# Tuning a minibinder against a bacterial PTS EIIB protein

The target is a bacterial PTS EIIB type-4 domain-containing protein.

Target sequence: MEFVVLKGVKDVADIALCRIDSRLIHGQVMTKWVNQSQANRIIVVSDDLANDDFMRSIYLMSAPEGIKVDCFTKRQTIDSFADGRFGAGRVLLLLPDLASMKELVDCGVNVTSIQVGGLGGAPNRKVVFQNITLDDADAAVLDDLSSRGIEIYFQTIPEDAPQGVESILKKYRS

Starting binder: SKRELLRQLEEIYARLEELYKEYGEKFPRLRRALSPLLDYAKRKIEEVKEGGKLTEEEIEEIIEDLNNAIESVKEQAKKAQ

Folding the sequences together gives this model.
Amino acid sequence: MEFVVLKGVKDVADIALCRIDSRLIHGQVMTKWVNQSQANRIIVVSDDLANDDFMRSIYLMSAPEGIKVDCFTKRQTIDSFADGRFGAGRVLLLLPDLASMKELVDCGVNVTSIQVGGLGGAPNRKVVFQNITLDDADAAVLDDLSSRGIEIYFQTIPEDAPQGVESILKKYRS
Amino acid sequence: SKRELLRQLEEIYARLEELYKEYGEKFPRLRRALSPLLDYAKRKIEEVKEGGKLTEEEIEEIIEDLNNAIESVKEQAKKAQ
């Protein structure tokens, strides 16, 4: 009785949604996405949040009903994915920015698609989709991740039609 | 009773609004904490009004959790001053 163990290759079937939202867990928008993705667990990836006991306790308390919330640093996320793919559940992976997403992917957190749901405005950022803004670093990350075959789409709420990254980057650069 | 518990939740919501007004402009971190607390309290008020979603014991736990969160916000406000 022999079987082949494939080292370094992980099945990513347990990530129901990978969402970028600079506001992280907020309002009824997160309840809607938890319901649509059928997630039963949210992993929030933010070094600042994971290391802030006060803010973390508020986010855990405020979680949608019936949903387990974990607040991980980027390193904890990378390690947890490598060691058993976050454990049990259907995971909504939530990150505050594209730079964090690129770091995770570079370190072996395999995702097939990324939803960009919120990136807040600032003086040097351009609105490209509803209230979502980009800068040059974001556009470069989107190019990089897309070139690796990752599907990237922009969608704020489930009722809206998603927009693909190609049209968004064209708008950003126009 | 659920009617009395609802009244307590509505008082907690009003208290969170007062804290938001008092601290939210001065302390952005506290504003970021109070926003989800307000959303959470409002969600629970609506669930109680809808009926059949929460037991009295569950509502009492929510009230205690919210009161503890209010005390934590006040502690953080003291540290920020």

Every structure and outcome here is a computer prediction, not a lab measurement.

## Charged edges and the patch from target F54 to M61

The first variant, R29K/E47Q, is predicted to be a roughly neutral change to the binder. On helix 2, K29 keeps arginine's salt bridge to target D52 and its contact with M55, and also reaches F54. Binder Q47 replaces a like-charge pairing with target E65 by a hydrogen bond. Both look sensible, but together they bring no clear benefit, so the starting design stays.

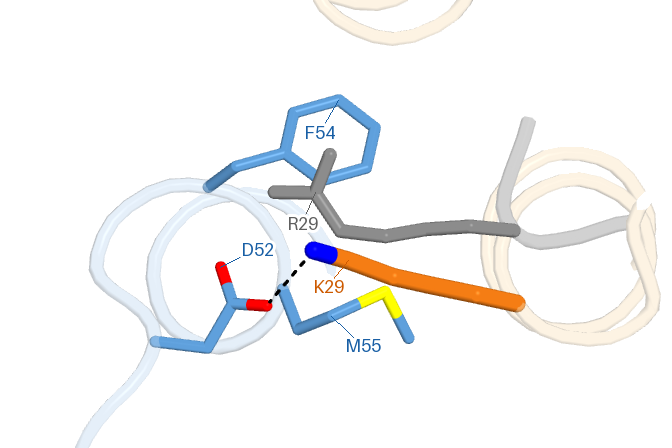
R29K beside target D52, F54 and M55, with the old side chain in gray, the new one in orange and target residues in blue. In every panel, a dashed line is a polar contact in that particular model; some don't hold up in repeat predictions, and the text doesn't count them.

The D39E/A69F variant loses a great deal of predicted affinity. Binder D39 originally hydrogen-bonds to the backbone of target G27, while A69, on binder helix 3, rests against target M61. With the substitutions, the binder can't be placed reliably. Phenylalanine may be too big for alanine's space, or the longer acid may miss the backbone.

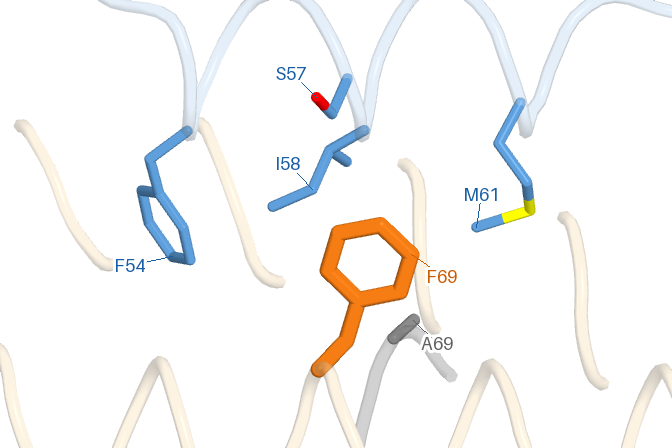
A69F with target F54, S57, I58 and M61.

Here's my read on V73I/Q76I: a large predicted loss in affinity. Both helix 3 positions still touch target F54, but the binder sits differently. Its L30 leaves target F54, and its L37 and L66 leave target M61, while its R32 gains a hydrogen bond to the backbone of target S22. The stiff, branched isoleucines may hold their local contact at the expense of the wider fit.

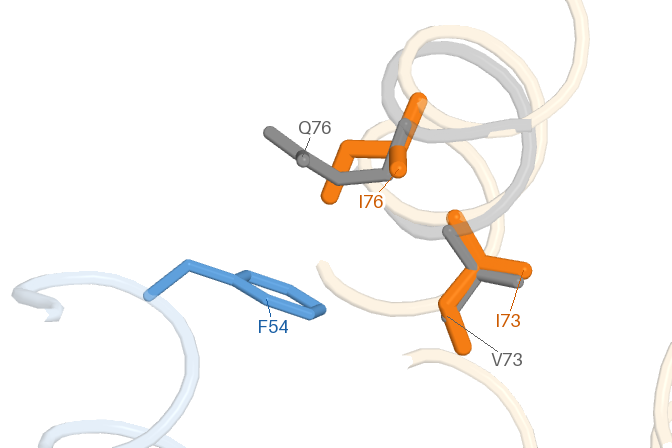
V73I and Q76I near target F54, with the old binder laid onto the new pose.

L37V/Q76Y seems to diminish computed affinity sharply. In the starting design, binder L37 lies against target I58 and M61, and binder Q76 against target F54. The variant has no dependable binding arrangement, so I can't tell whether the shorter valine, the larger tyrosine or the combination is responsible.

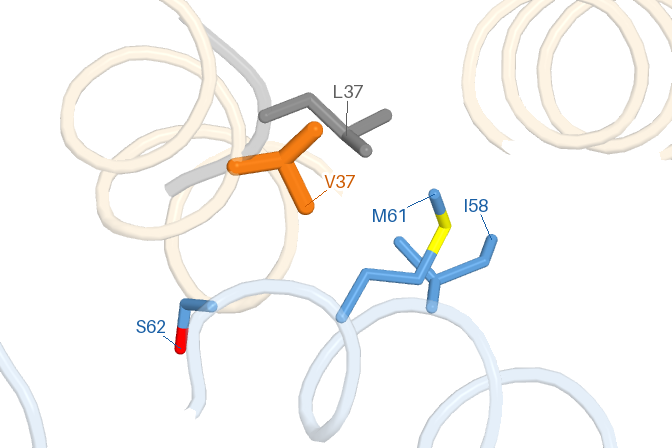
L37V with target I58, M61 and S62.

## The middle of helix 2

The P36V/Y40F variant's modelled grip on the target is tighter than before. Binder P36 only grazes target I58 and S62, whereas V36 settles against I58 and Y59. Binder F40 keeps tyrosine's contacts with target M61 and S62 without the hydroxyl. Nearby, binder R32 picks up target M55 and binder A33 picks up target I58, although binder L37 lets go of target M61.

Valine offers a hydrophobic surface and restores the backbone NH that proline lacks, which may steady the helix. That makes it my likelier explanation, though the substitutions aren't tested separately. This becomes the best design so far, and both carry forward.

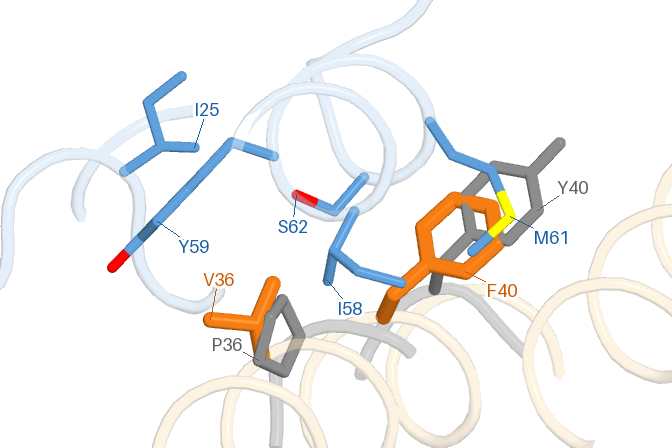
P36V and Y40F among target I25, I58, Y59, M61 and S62.

R32Y/A33D is predicted to make a much worse binder. Beforehand, binder R32 leans on target M55, and binder A33 tucks among target F54, M55 and I58. Afterward, the binder's placement is uncertain. I suspect the aspartate, since burying a charge among greasy side chains is costly, but the tyrosine could contribute too.

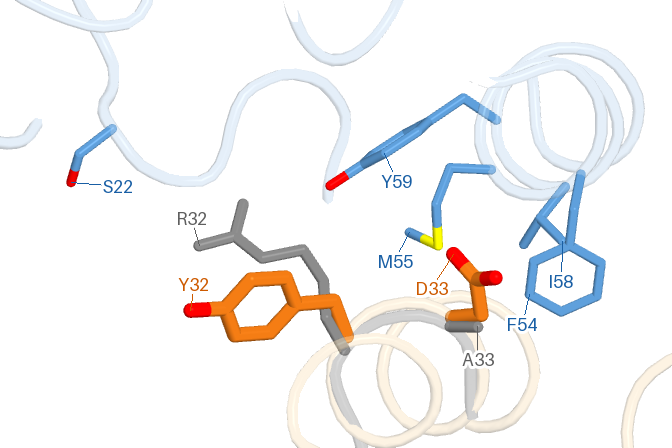
R32Y and A33D, with the variant laid onto the earlier design's pose beside target S22, F54, M55, I58 and Y59.

## Around target D52, F54 and M61

The R29Y/Q76W variant roughly keeps its predicted affinity. Binder Y29 trades the salt bridge with target D52 for a hydrogen bond and lies across D52, F54 and M55. Binder W76 has no stable contact where glutamine met target F54. Binder L30 and V73 also lose that ring, and binder A33 loses target I58. Gains and losses may cancel, and neither substitution is kept.

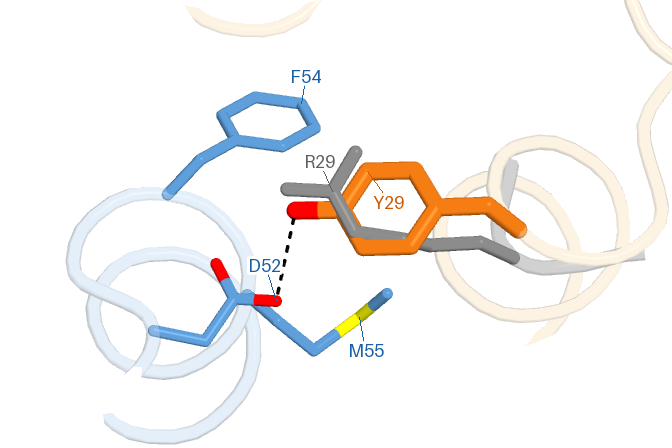
R29Y with target D52, F54 and M55.

My read on F40W/Q76A is a predicted loss in affinity. Binder W40 still meets target M61 and S62, and binder A76 still meets target F54, so the contacts don't explain the drop. Tryptophan may fit less comfortably than phenylalanine, but its effect can't be separated from the alanine's.

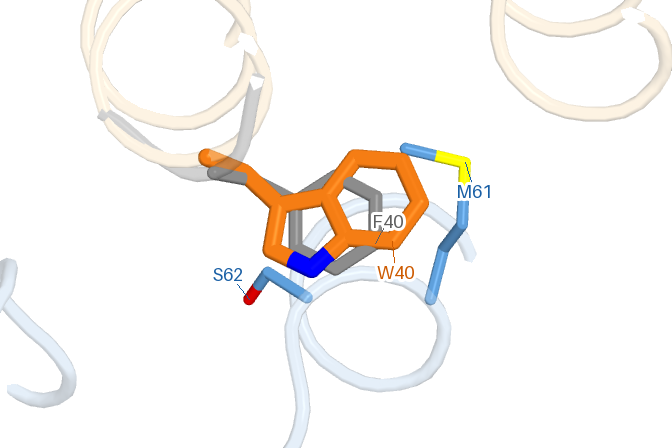
F40W beside target M61 and S62.

R29Q/L30P seems to cut modelled affinity severely. Binder Q29 keeps only a hydrogen bond to target D52, giving up the salt bridge and the M55 contact. Binder P30 loses leucine's hold on target F54. Since the R29Y variant manages without the salt bridge, I lean toward the proline, which can distort a helix, or the combined loss of nonpolar contact.

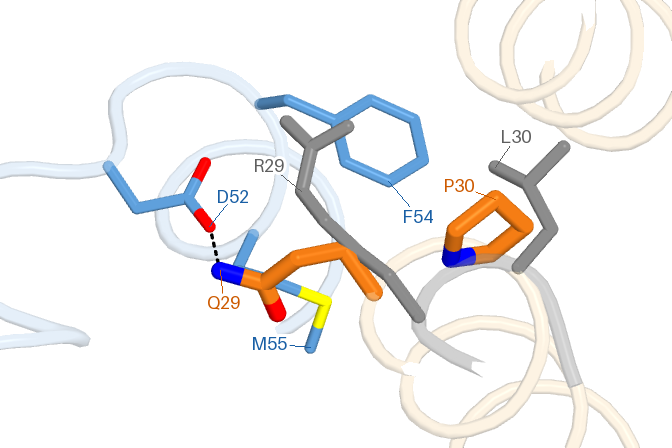
R29Q and L30P with target D52, F54 and M55.

With D65A/Q76F, the predicted grip is far looser than before. Binder D65 rests on target M61, which A65 hardly reaches, and binder F76 fails to keep glutamine's contact with target F54. The W76 variant loses that contact too without an overall penalty, so shortening residue 65 may matter here. The best design so far remains P36V/Y40F.

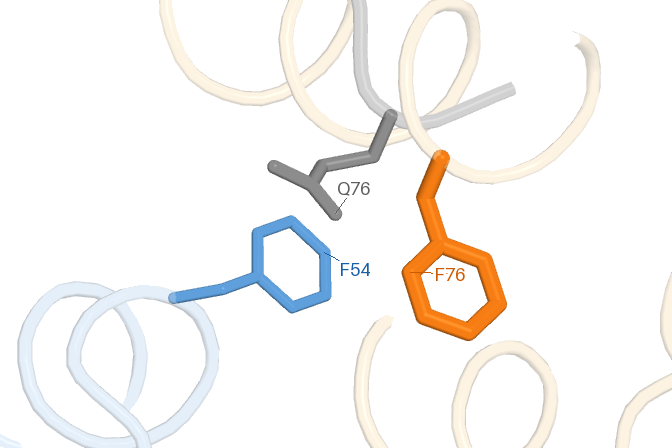
Q76F and target F54.

## Along helix 2, by target G27, Y59 and S62

R32E/R43W is predicted to make a better binder. Binder E32 keeps arginine's contact with target M55 and adds both packing and a hydrogen bond with Y59. Binder W43 gives up a hydrogen bond to the backbone of target S62 and instead lies against G27 and Q28. Binder L37 also regains target M61.

A carboxylate is a good partner for a tyrosine hydroxyl, and glycine leaves exposed backbone where a flat ring can rest. Either or both could account for the gain. These substitutions join P36V/Y40F in the best design so far.

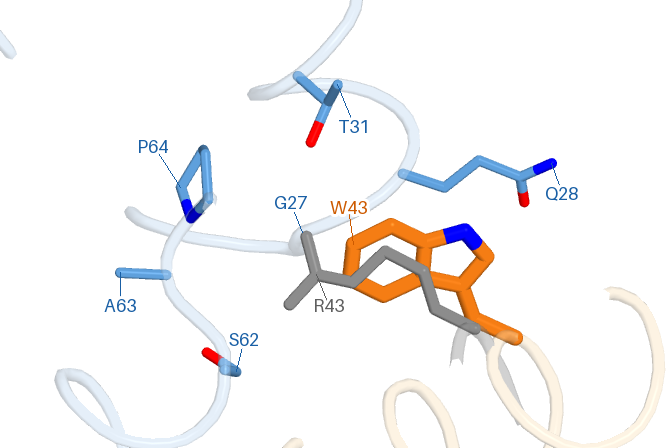
R43W with target G27, Q28, T31, S62, A63 and P64.

The F40K/L66F variant loses predicted affinity. Binder K40 hydrogen-bonds to the backbone of target S62 and A63, but no longer covers M61. Binder F66 does reach target M61, which leucine only brushes, while binder W43 slips off target G27. The new contacts apparently don't make up for the lost ones, perhaps because exposed hydrogen bonds must compete with water.

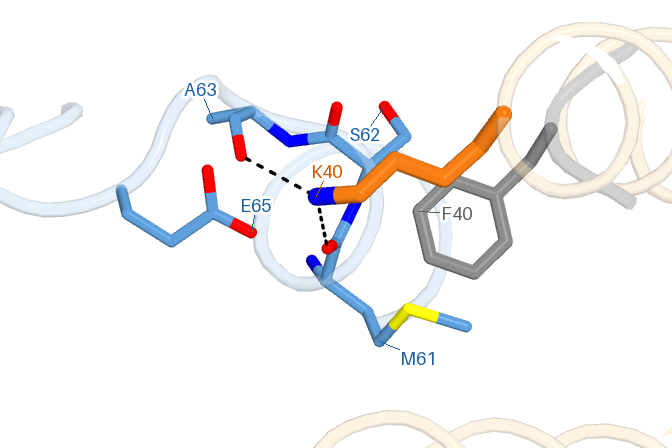
F40K with target M61, S62, A63 and E65.

For L37K/F40L, I read the prediction as a loss in affinity. Binder K37 stays against target I58 and hydrogen-bonds to its backbone and to S62, but drops M61. Binder L40 only skims target S62, where phenylalanine covers both M61 and S62. Taking nonpolar cover off this patch while bringing in a charge is a plausible cause.

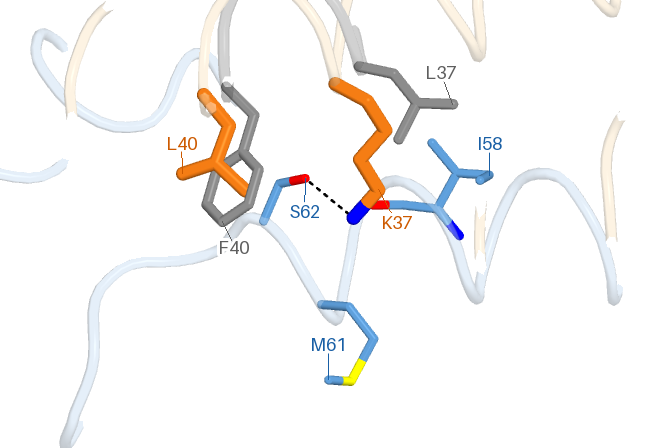
L37K and L40's parent substitution, F40L, beside target I58, M61 and S62.

## Helix 3 and its neighbors

L37M/Q76E seems to leave computed affinity intact. Binder M37 keeps target I58 but not M61, and binder E76 touches target F54 as glutamine does. Reaching target M61 from position 37 therefore looks optional, at least with binder F40 in place. The best design so far is unchanged.

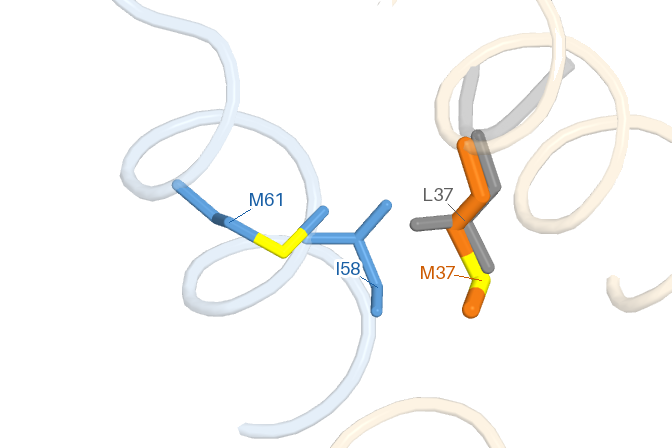
L37M with target I58 and M61.

The E11A/Q76E variant's expected grip is about the same as before. Position 11, on binder helix 1, has no lasting target contact as either residue, and binder E76 again meets target F54. This suggests that position 76 tolerates a negative charge on a glutamine-shaped side chain. Neither substitution is carried forward.

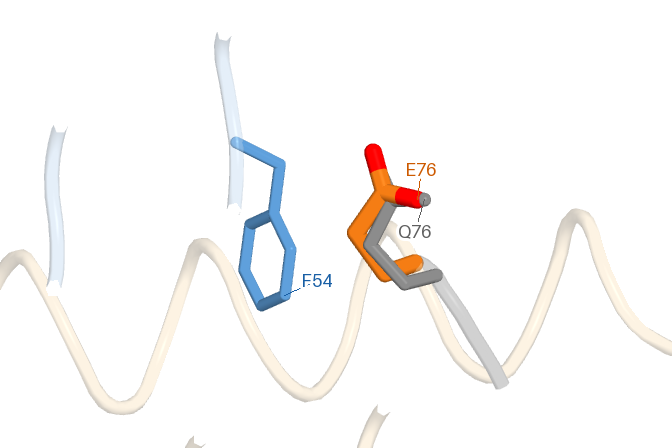
Q76E beside target F54.

L30I/A69S comes out as a roughly neutral change in the prediction. Binder I30 preserves leucine's contact with target F54, and binder S69, like alanine in this design, only grazes target I58 and M61. These conservative substitutions seem to preserve the fit without improving it, and they aren't kept.

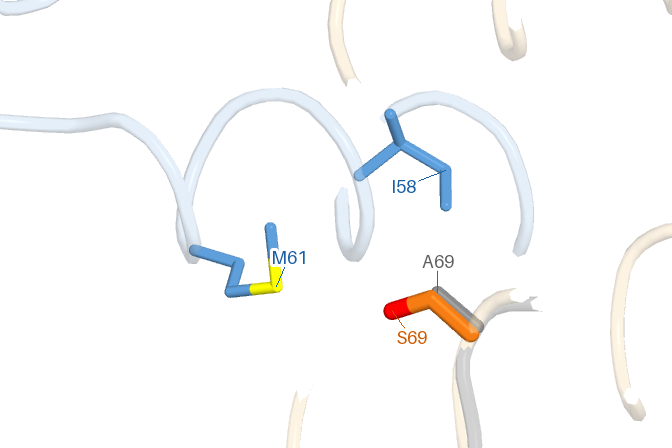
A69S with target I58 and M61.

## The whole interface

The best design overall is R32E/P36V/Y40F/R43W, predicted to bind far better than the start.

Its sequence: SKRELLRQLEEIYARLEELYKEYGEKFPRLREALSVLLDFAKWKIEEVKEGGKLTEEEIEEIIEDLNNAIESVKEQAKKAQ

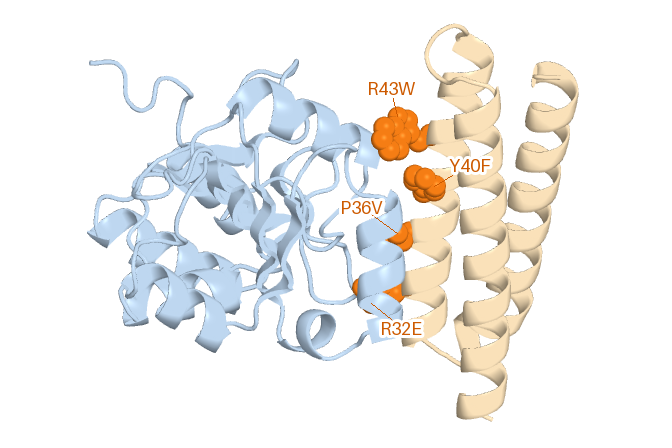
The whole final complex, with the target in pale blue, the binder in pale orange and side chains that differ from the start as orange spheres.

The predictions favor a binder whose helix 2 lays a snug nonpolar face over target F54, M55, I58, Y59 and M61. On the binder, that means leucine or isoleucine at 30, a small alanine at 33, valine at 36, leucine or methionine at 37, and phenylalanine at 40.

Around that core, they favor binder E32 hydrogen-bonding to target Y59 and binder W43 resting on target G27 and Q28. Binder position 29 does well with arginine, lysine or tyrosine, each of which engages target D52 while covering M55. Binder D39 ends up in a salt bridge with target R23. On helix 3, they favor leaving things much as they are: D65 against target M61, a small residue at 69, and S72, V73 and Q76 or E76 against target F54.

They disfavor variants with a charge at binder position 33, 37 or 40, proline at 30, bulk at 69, or tryptophan or leucine in place of F40. No variant with a large hydrophobic residue at 76 comes out ahead, despite the target's nearby F54. Because the substitutions come in pairs, these single-position preferences are inferences, but together they favor preserving the nonpolar fit over trading it for extra hydrogen bonds.